A phenylalanine lies along an open strand of ribosomal protein S6 from Glaucocystis, beside a helix that carries methionine, isoleucine, glutamine and leucine side chains. That strand and helix form the site for a 72-residue minibinder. Everything said here about binding, structures and outcomes alike, comes from computed predictions rather than measurements.

The target sequence: MSITTLKKLQNLNDYETVYILKPDLTASSIMEDIQKYQSLLLEKGADKFIIQNRGKCELVNPVNKFTYGVYVQMNYKAEGKIISLLEKALRLNENVLRFLTIKK

The starting binder: GEIYQIMGGRYVSKDPEEALKEFLKEQRPAIKKFLEENGLTLKPEDLKPRVKRYKDKKGNYIYIVWVPILKN

The binder's first strand pairs with the target's strand from F49 to N53, and its third strand brings I64 and W66 against that phenylalanine, target F49. Each round makes replacements in the parent sequence, the best binder so far, and is judged against it.

Q: What does G9I do in the binder's first strand?

A: It is expected to reduce affinity sharply, and the parent sequence stays. G9 only grazes target D47, K48 and F49, yet with isoleucine there the binder has no reliably predicted position on the target. A branched side chain may not fit, or the backbone may need glycine's freedom.

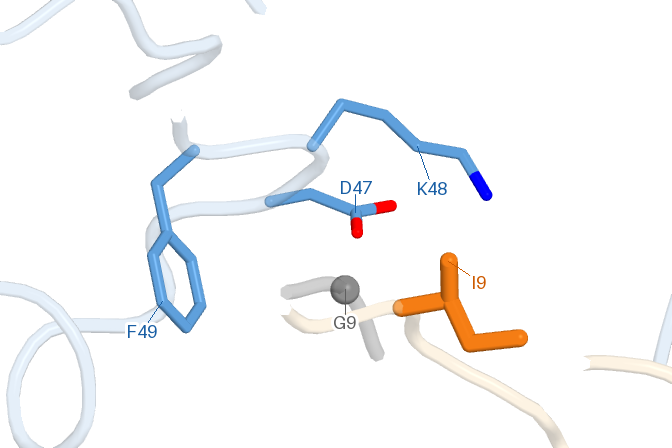
G9I laid onto the parent's pose near target D47, K48 and F49, with the old side chain gray, the new one orange and target residues blue. These views use one predicted model apiece and draw its polar contacts as dashes; a bond that most other predictions lack is treated as absent in the text.

Q: What about Y4L, earlier in the same strand?

A: Y4L is expected to enhance affinity and enters the parent sequence. Tyrosine and leucine both pair with target N53 through backbone hydrogen bonding, so the contacts do not explain the gain.

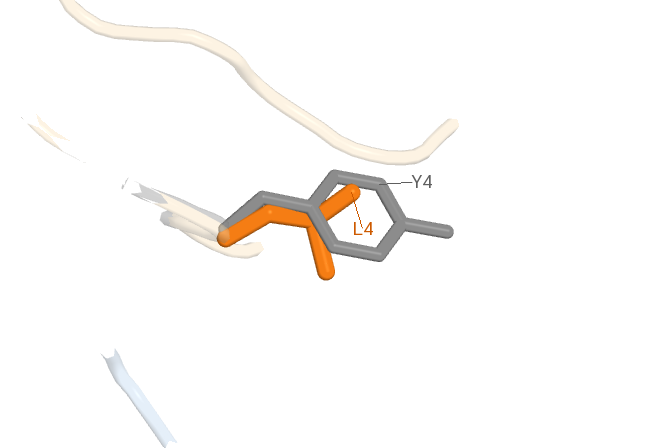
Y4L, with no target residue close enough to be drawn.

Q: How does I3L/I64Y fare, spanning the first and third strands?

A: Predicted affinity rises, and both replacements are kept. L3 retains isoleucine's contact with target M31 and its backbone bond to N53, and also reaches I34. Y64 gives up packing on target F49 but stays against L42 and hydrogen bonds to its backbone, which isoleucine's side chain cannot do. Binder W66 now meets L42 too, and G8 adds a backbone bond to target K48. Either replacement could be responsible.

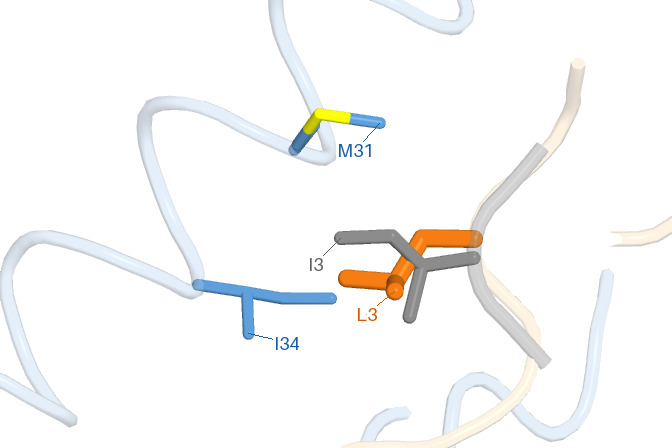
I3L beside target M31 and I34.

Q: What happens with L3F/L4M near the start of the first strand?

A: The pair is expected to reduce affinity and is dropped. F3 keeps leucine's contacts and spreads onto target I51, Q52 and N53, while M4 preserves the backbone pairing with N53. Touching more of the target does not guarantee a better design, and these contacts leave the loss unexplained.

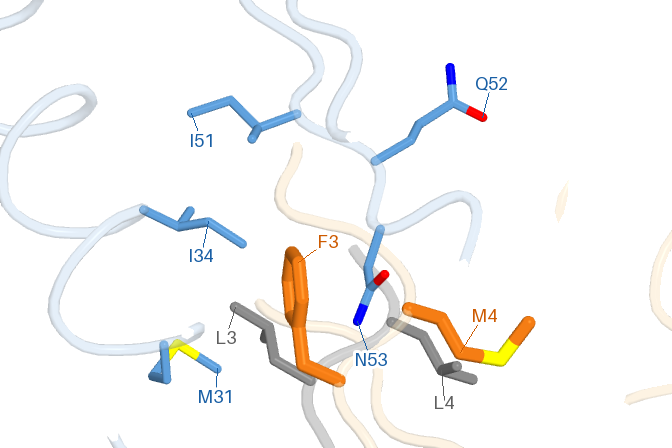
L3F/L4M with target M31, I34, I51, Q52 and N53.

Q: And Q5D/L70F, in the first and third strands?

A: A large fall in affinity is predicted, so neither is kept. Q5 lies across target I50 and Q52, which the shorter aspartate hardly reaches. F70 settles against target M31, which L70 only brushed, while binder L3 loses M31 and I6 gains F49. A short, charged side chain is plausibly a poor cover for I50, though this round cannot separate the replacements.

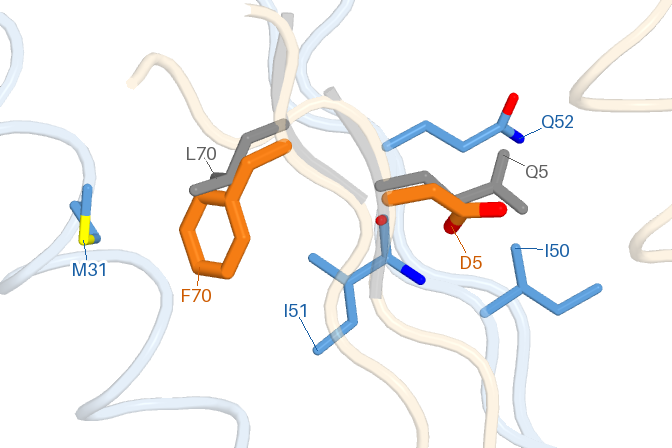
Q5D/L70F with target M31, I50, I51 and Q52.

Q: What comes of G8S/G9V, at the first strand's glycine pair?

A: Affinity is expected to drop steeply, and the glycines stay. In the parent sequence, G8 bonds to the backbone of target K48 and F49, with G9 alongside. The variant has no dependable binding pose. This echoes G9I, although the serine's share is unknown.

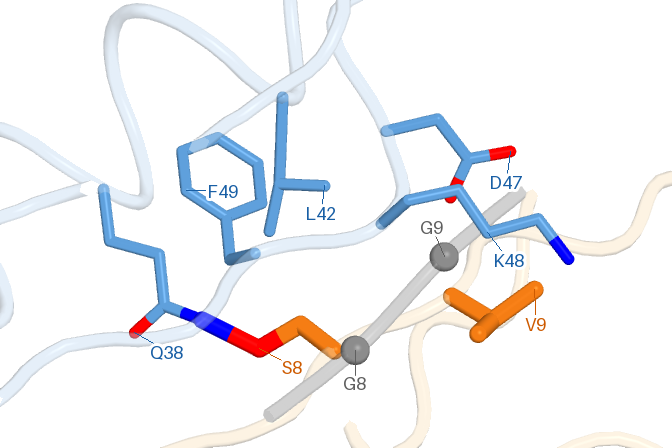
G8S/G9V with target Q38, L42, D47, K48 and F49.

Q: What does L4N do on its own?

A: It is expected to reduce affinity, so L4 remains. Pairing with target N53 survives, while binder I6 gains contact with target F49 and G8 loses its bond to K48. Asparagine generally favors strands less than leucine does, but so does leucine compared with the tyrosine it improved on, so that alone cannot explain this position.

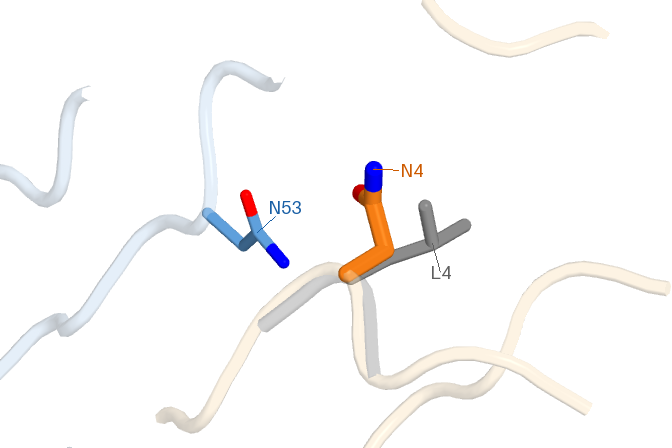
L4N beside target N53.

Q: How does the binder take L4Y/I6L/Y64T, across its first and third strands?

A: Predicted affinity falls a long way, and the set is discarded. Y4 now touches target M31 and N53, L6 trades isoleucine's contact with Q38 for I51, and T64 meets L42 without tyrosine's hydrogen bond. The binder shifts, bringing its R10 against L42 and costing L3 its hold on target M31, I34 and N53. No single replacement can be blamed.

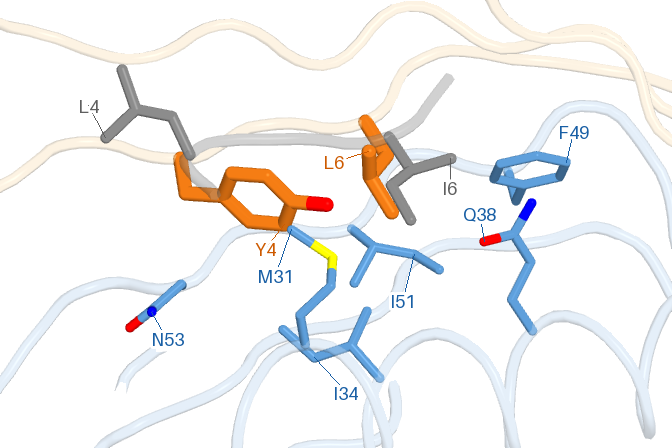
I6L and L4Y with target M31, I34, Q38, F49, I51 and N53.

Q: What about I6V alone, in the middle of the first strand?

A: Affinity is expected to stay about the same, and the parent sequence keeps I6. Valine, a carbon shorter, loses contact with target Q38 but preserves backbone pairing with I51. The Q38 contact seems dispensable here.

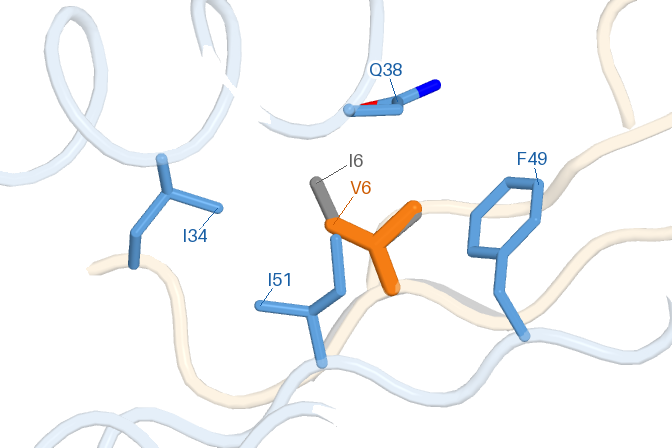
I6V with target I34, Q38, F49 and I51.

Q: What is the effect of R10Y, further along that strand?

A: R10Y is expected to reduce affinity greatly and is set aside. R10 rests against target G45 and D47 in a loop and makes a backbone bond to D47. Tyrosine keeps the D47 contacts but loses G45, the pose shifts, and binder Y64 loses its hydrogen bond to target L42. A rigid ring may suit this loop less than a flexible, positive side chain beside an aspartate.

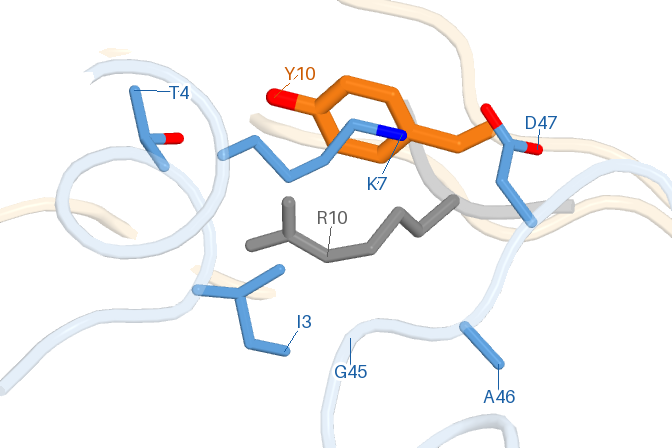
R10Y with target I3, T4, K7, G45, A46 and D47.

Q: Where does G9F/E26I lead?

A: It leads to a large predicted loss of affinity, and neither replacement is kept. E26, in the binder's first helix, forms a salt bridge with target K48 that isoleucine cannot make, and G9 lies close to the same lysine. No trustworthy pose emerges. Enlarging position 9 again goes with losing the pose, so the salt bridge's own worth remains unknown.

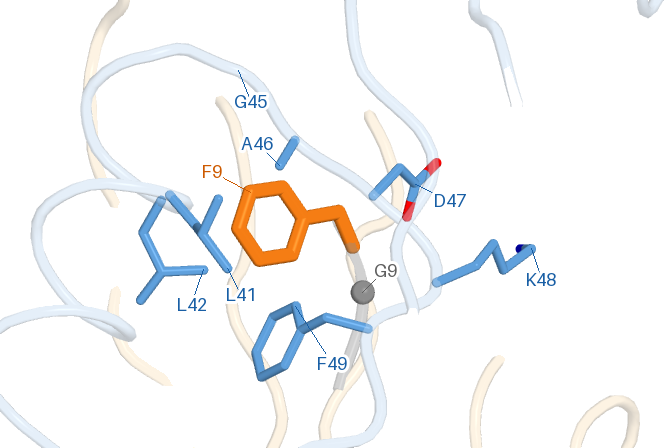
G9F laid onto the parent's pose, with target L41, L42, G45, A46, D47, K48 and F49.

Q: How does L3F/L4I compare with the parent sequence?

A: It is expected to reduce affinity and is not retained. F3 touches target M31, I34 and N53 but lacks leucine's backbone bond to N53. I4 keeps its own pairing, while binder G8 loses its bond to target K48. Both variants with F3 fare worse, but both also replace L4, so the ring is only a suspect.

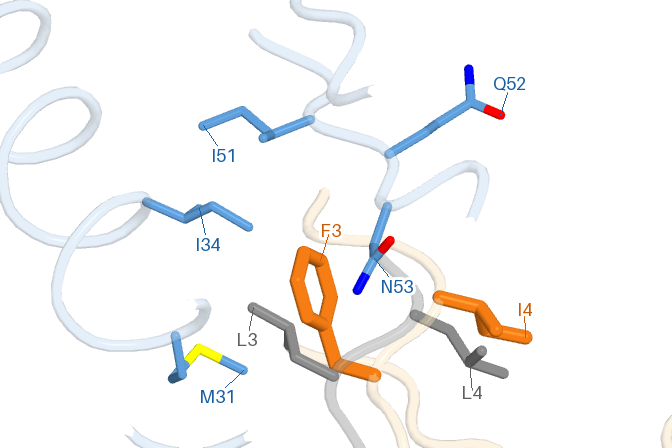
L3F/L4I with target M31, I34, I51, Q52 and N53.

Q: What does the charge reversal R10E do?

A: Predicted affinity declines, and R10 stays. Glutamate keeps the contacts with target D47 and forms a salt bridge with target K8, but leaves G45, which binder Y64 now touches. Binder L3 also loses target M31. A negative charge beside D47 may offset the new salt bridge.

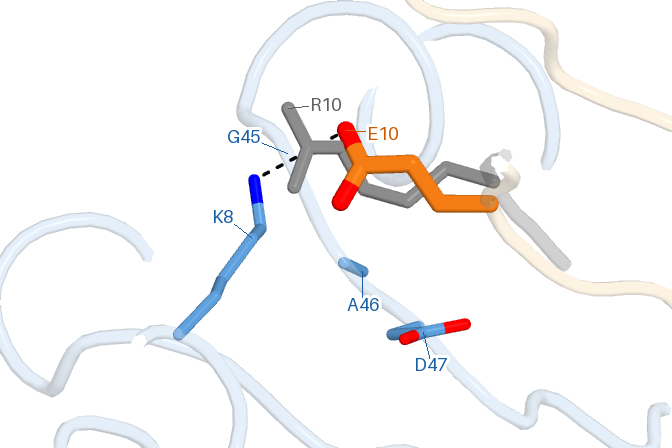
R10E with target K8, G45, A46 and D47.

Q: What happens with I6V/M7N, neighbors in the first strand?

A: Together they are expected to enhance affinity, and both join the parent sequence. V6 again lets go of target Q38 while pairing with I51. M7 lay against target I50, whereas N7 only skims F49 and I50, and binder W66 loses F49. Since I6V alone was neutral in the same parent, the gain points to M7N, alone or in concert with valine. The thinner contacts do not show why.

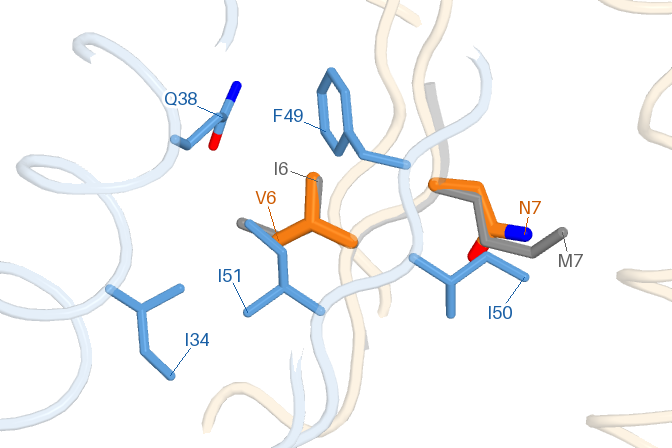
I6V/M7N with target I34, Q38, F49, I50 and I51.

Q: What does L70F do by itself in the third strand?

A: Little change in affinity is expected, and L70 stays. The larger ring turns a glancing contact with target M31 into real packing, with no evident benefit. This suggests that Q5D drove the loss from Q5D/L70F, although the parent sequence has changed since.

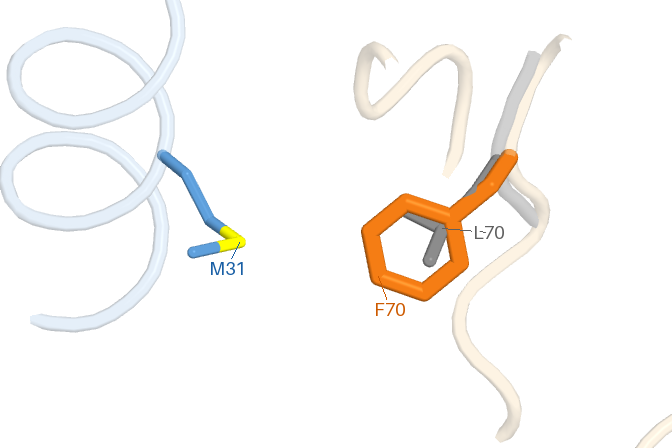
L70F beside target M31.

Q: How does Q5Y/V6I/L35I fare?

A: The combination is expected to enhance affinity, and all three are carried forward. Y5 covers target I50 and Q52, giving up glutamine's hydrogen bond to Q52. The restored I6 packs against target Q38, F49 and I51, and binder W66 regains F49. Position 35, in the binder's first helix, has no lasting target contact with either side chain. Better nonpolar coverage of the target's strand is a plausible cause, but the credit cannot be divided.

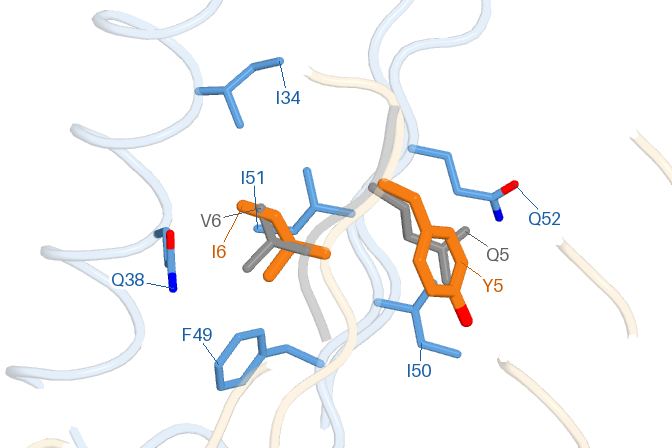
V6I and Q5Y with target I34, Q38, F49, I50, I51 and Q52.

Q: What about I6S/Y64L, in the first and third strands?

A: A steep reduction in affinity is predicted, and the parent sequence stands. S6 keeps the backbone pairing and hydrogen bonds to target Q38, but gives up isoleucine's packing on Q38, F49 and I51. L64 touches target L42 without bonding to its backbone, and binder W66 loses F49. The new polar contact apparently cannot make up for these combined losses.

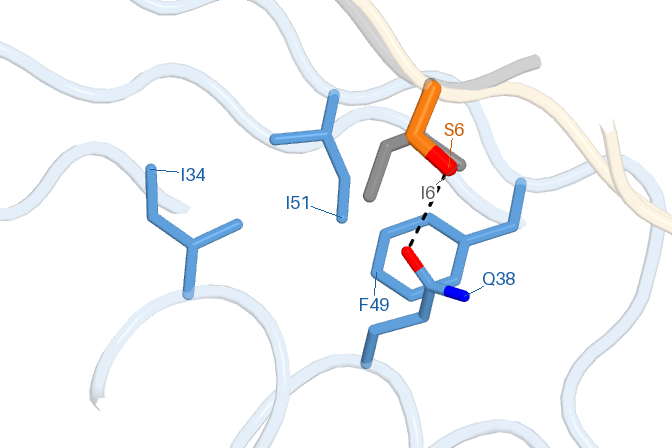
I6S with target I34, Q38, F49 and I51.

Q: What comes of I6V/Y54R/P68Y, one in each binder strand?

A: This set is expected to reduce affinity and is left out. V6 keeps isoleucine's contacts this time. Y54 and P68 had no lasting target contacts, whereas R54 brushes target E43 and Y68 packs against and hydrogen bonds to Q35 and Q38. Binder G8 also regains its bond to target K48. The contacts do not explain the loss, which might arise within the binder's own fold.

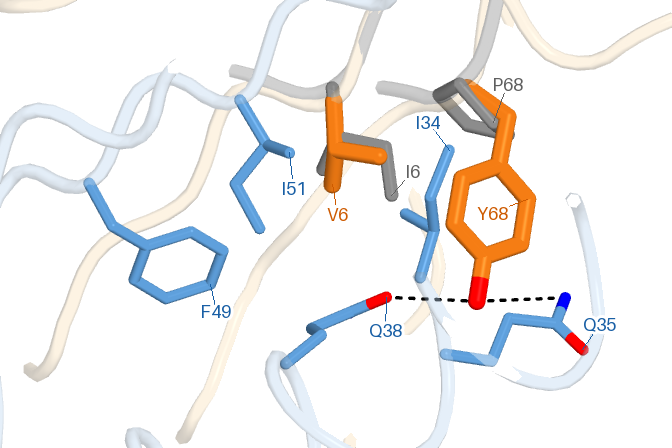
I6V and P68Y with target I34, Q35, Q38, F49 and I51.

The best design overall carries I3L/Y4L/Q5Y/M7N/L35I/I64Y. It is expected to bind far better than the starting binder, and its interface is predicted with confidence.

Its sequence: GELLYINGGRYVSKDPEEALKEFLKEQRPAIKKFIEENGLTLKPEDLKPRVKRYKDKKGNYIYYVWVPILKN

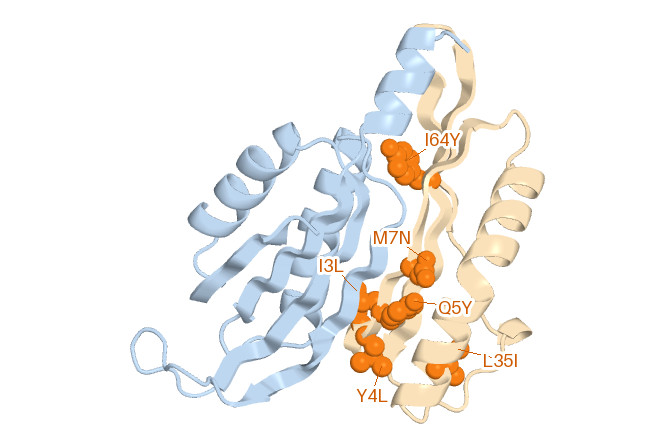
The whole final complex, with the target pale blue, the binder pale orange and side chains that differ from the start as orange spheres.

For this target, the predictions favor a binder strand whose positions 4, 6 and 8 pair with the backbone of target N53, I51 and F49. Around it they favor binder L3 against target M31 and I34, Y5 over I50 and Q52, and a branched nonpolar residue at 6, isoleucine in the best design, facing Q38, F49 and I51. Leucine is preferred at 4 and asparagine at 7, for reasons the contacts do not reveal.

From the third strand, binder Y64 offers both packing and a hydrogen bond to target L42, while W66 covers F49. At the target's loop, the favored design keeps G8 and G9, R10 beside target G45 and D47, and E26 paired with target K48.

The predictions argue most clearly against bulk at binder position 9 and tyrosine or glutamate at 10, with asparagine at 4 also disfavored. Aspartate at 5, serine at 6, phenylalanine at 3 and removing Y64 look unfavorable too, though each was seen only in combination. Extra contacts alone are no reason to expect tighter binding.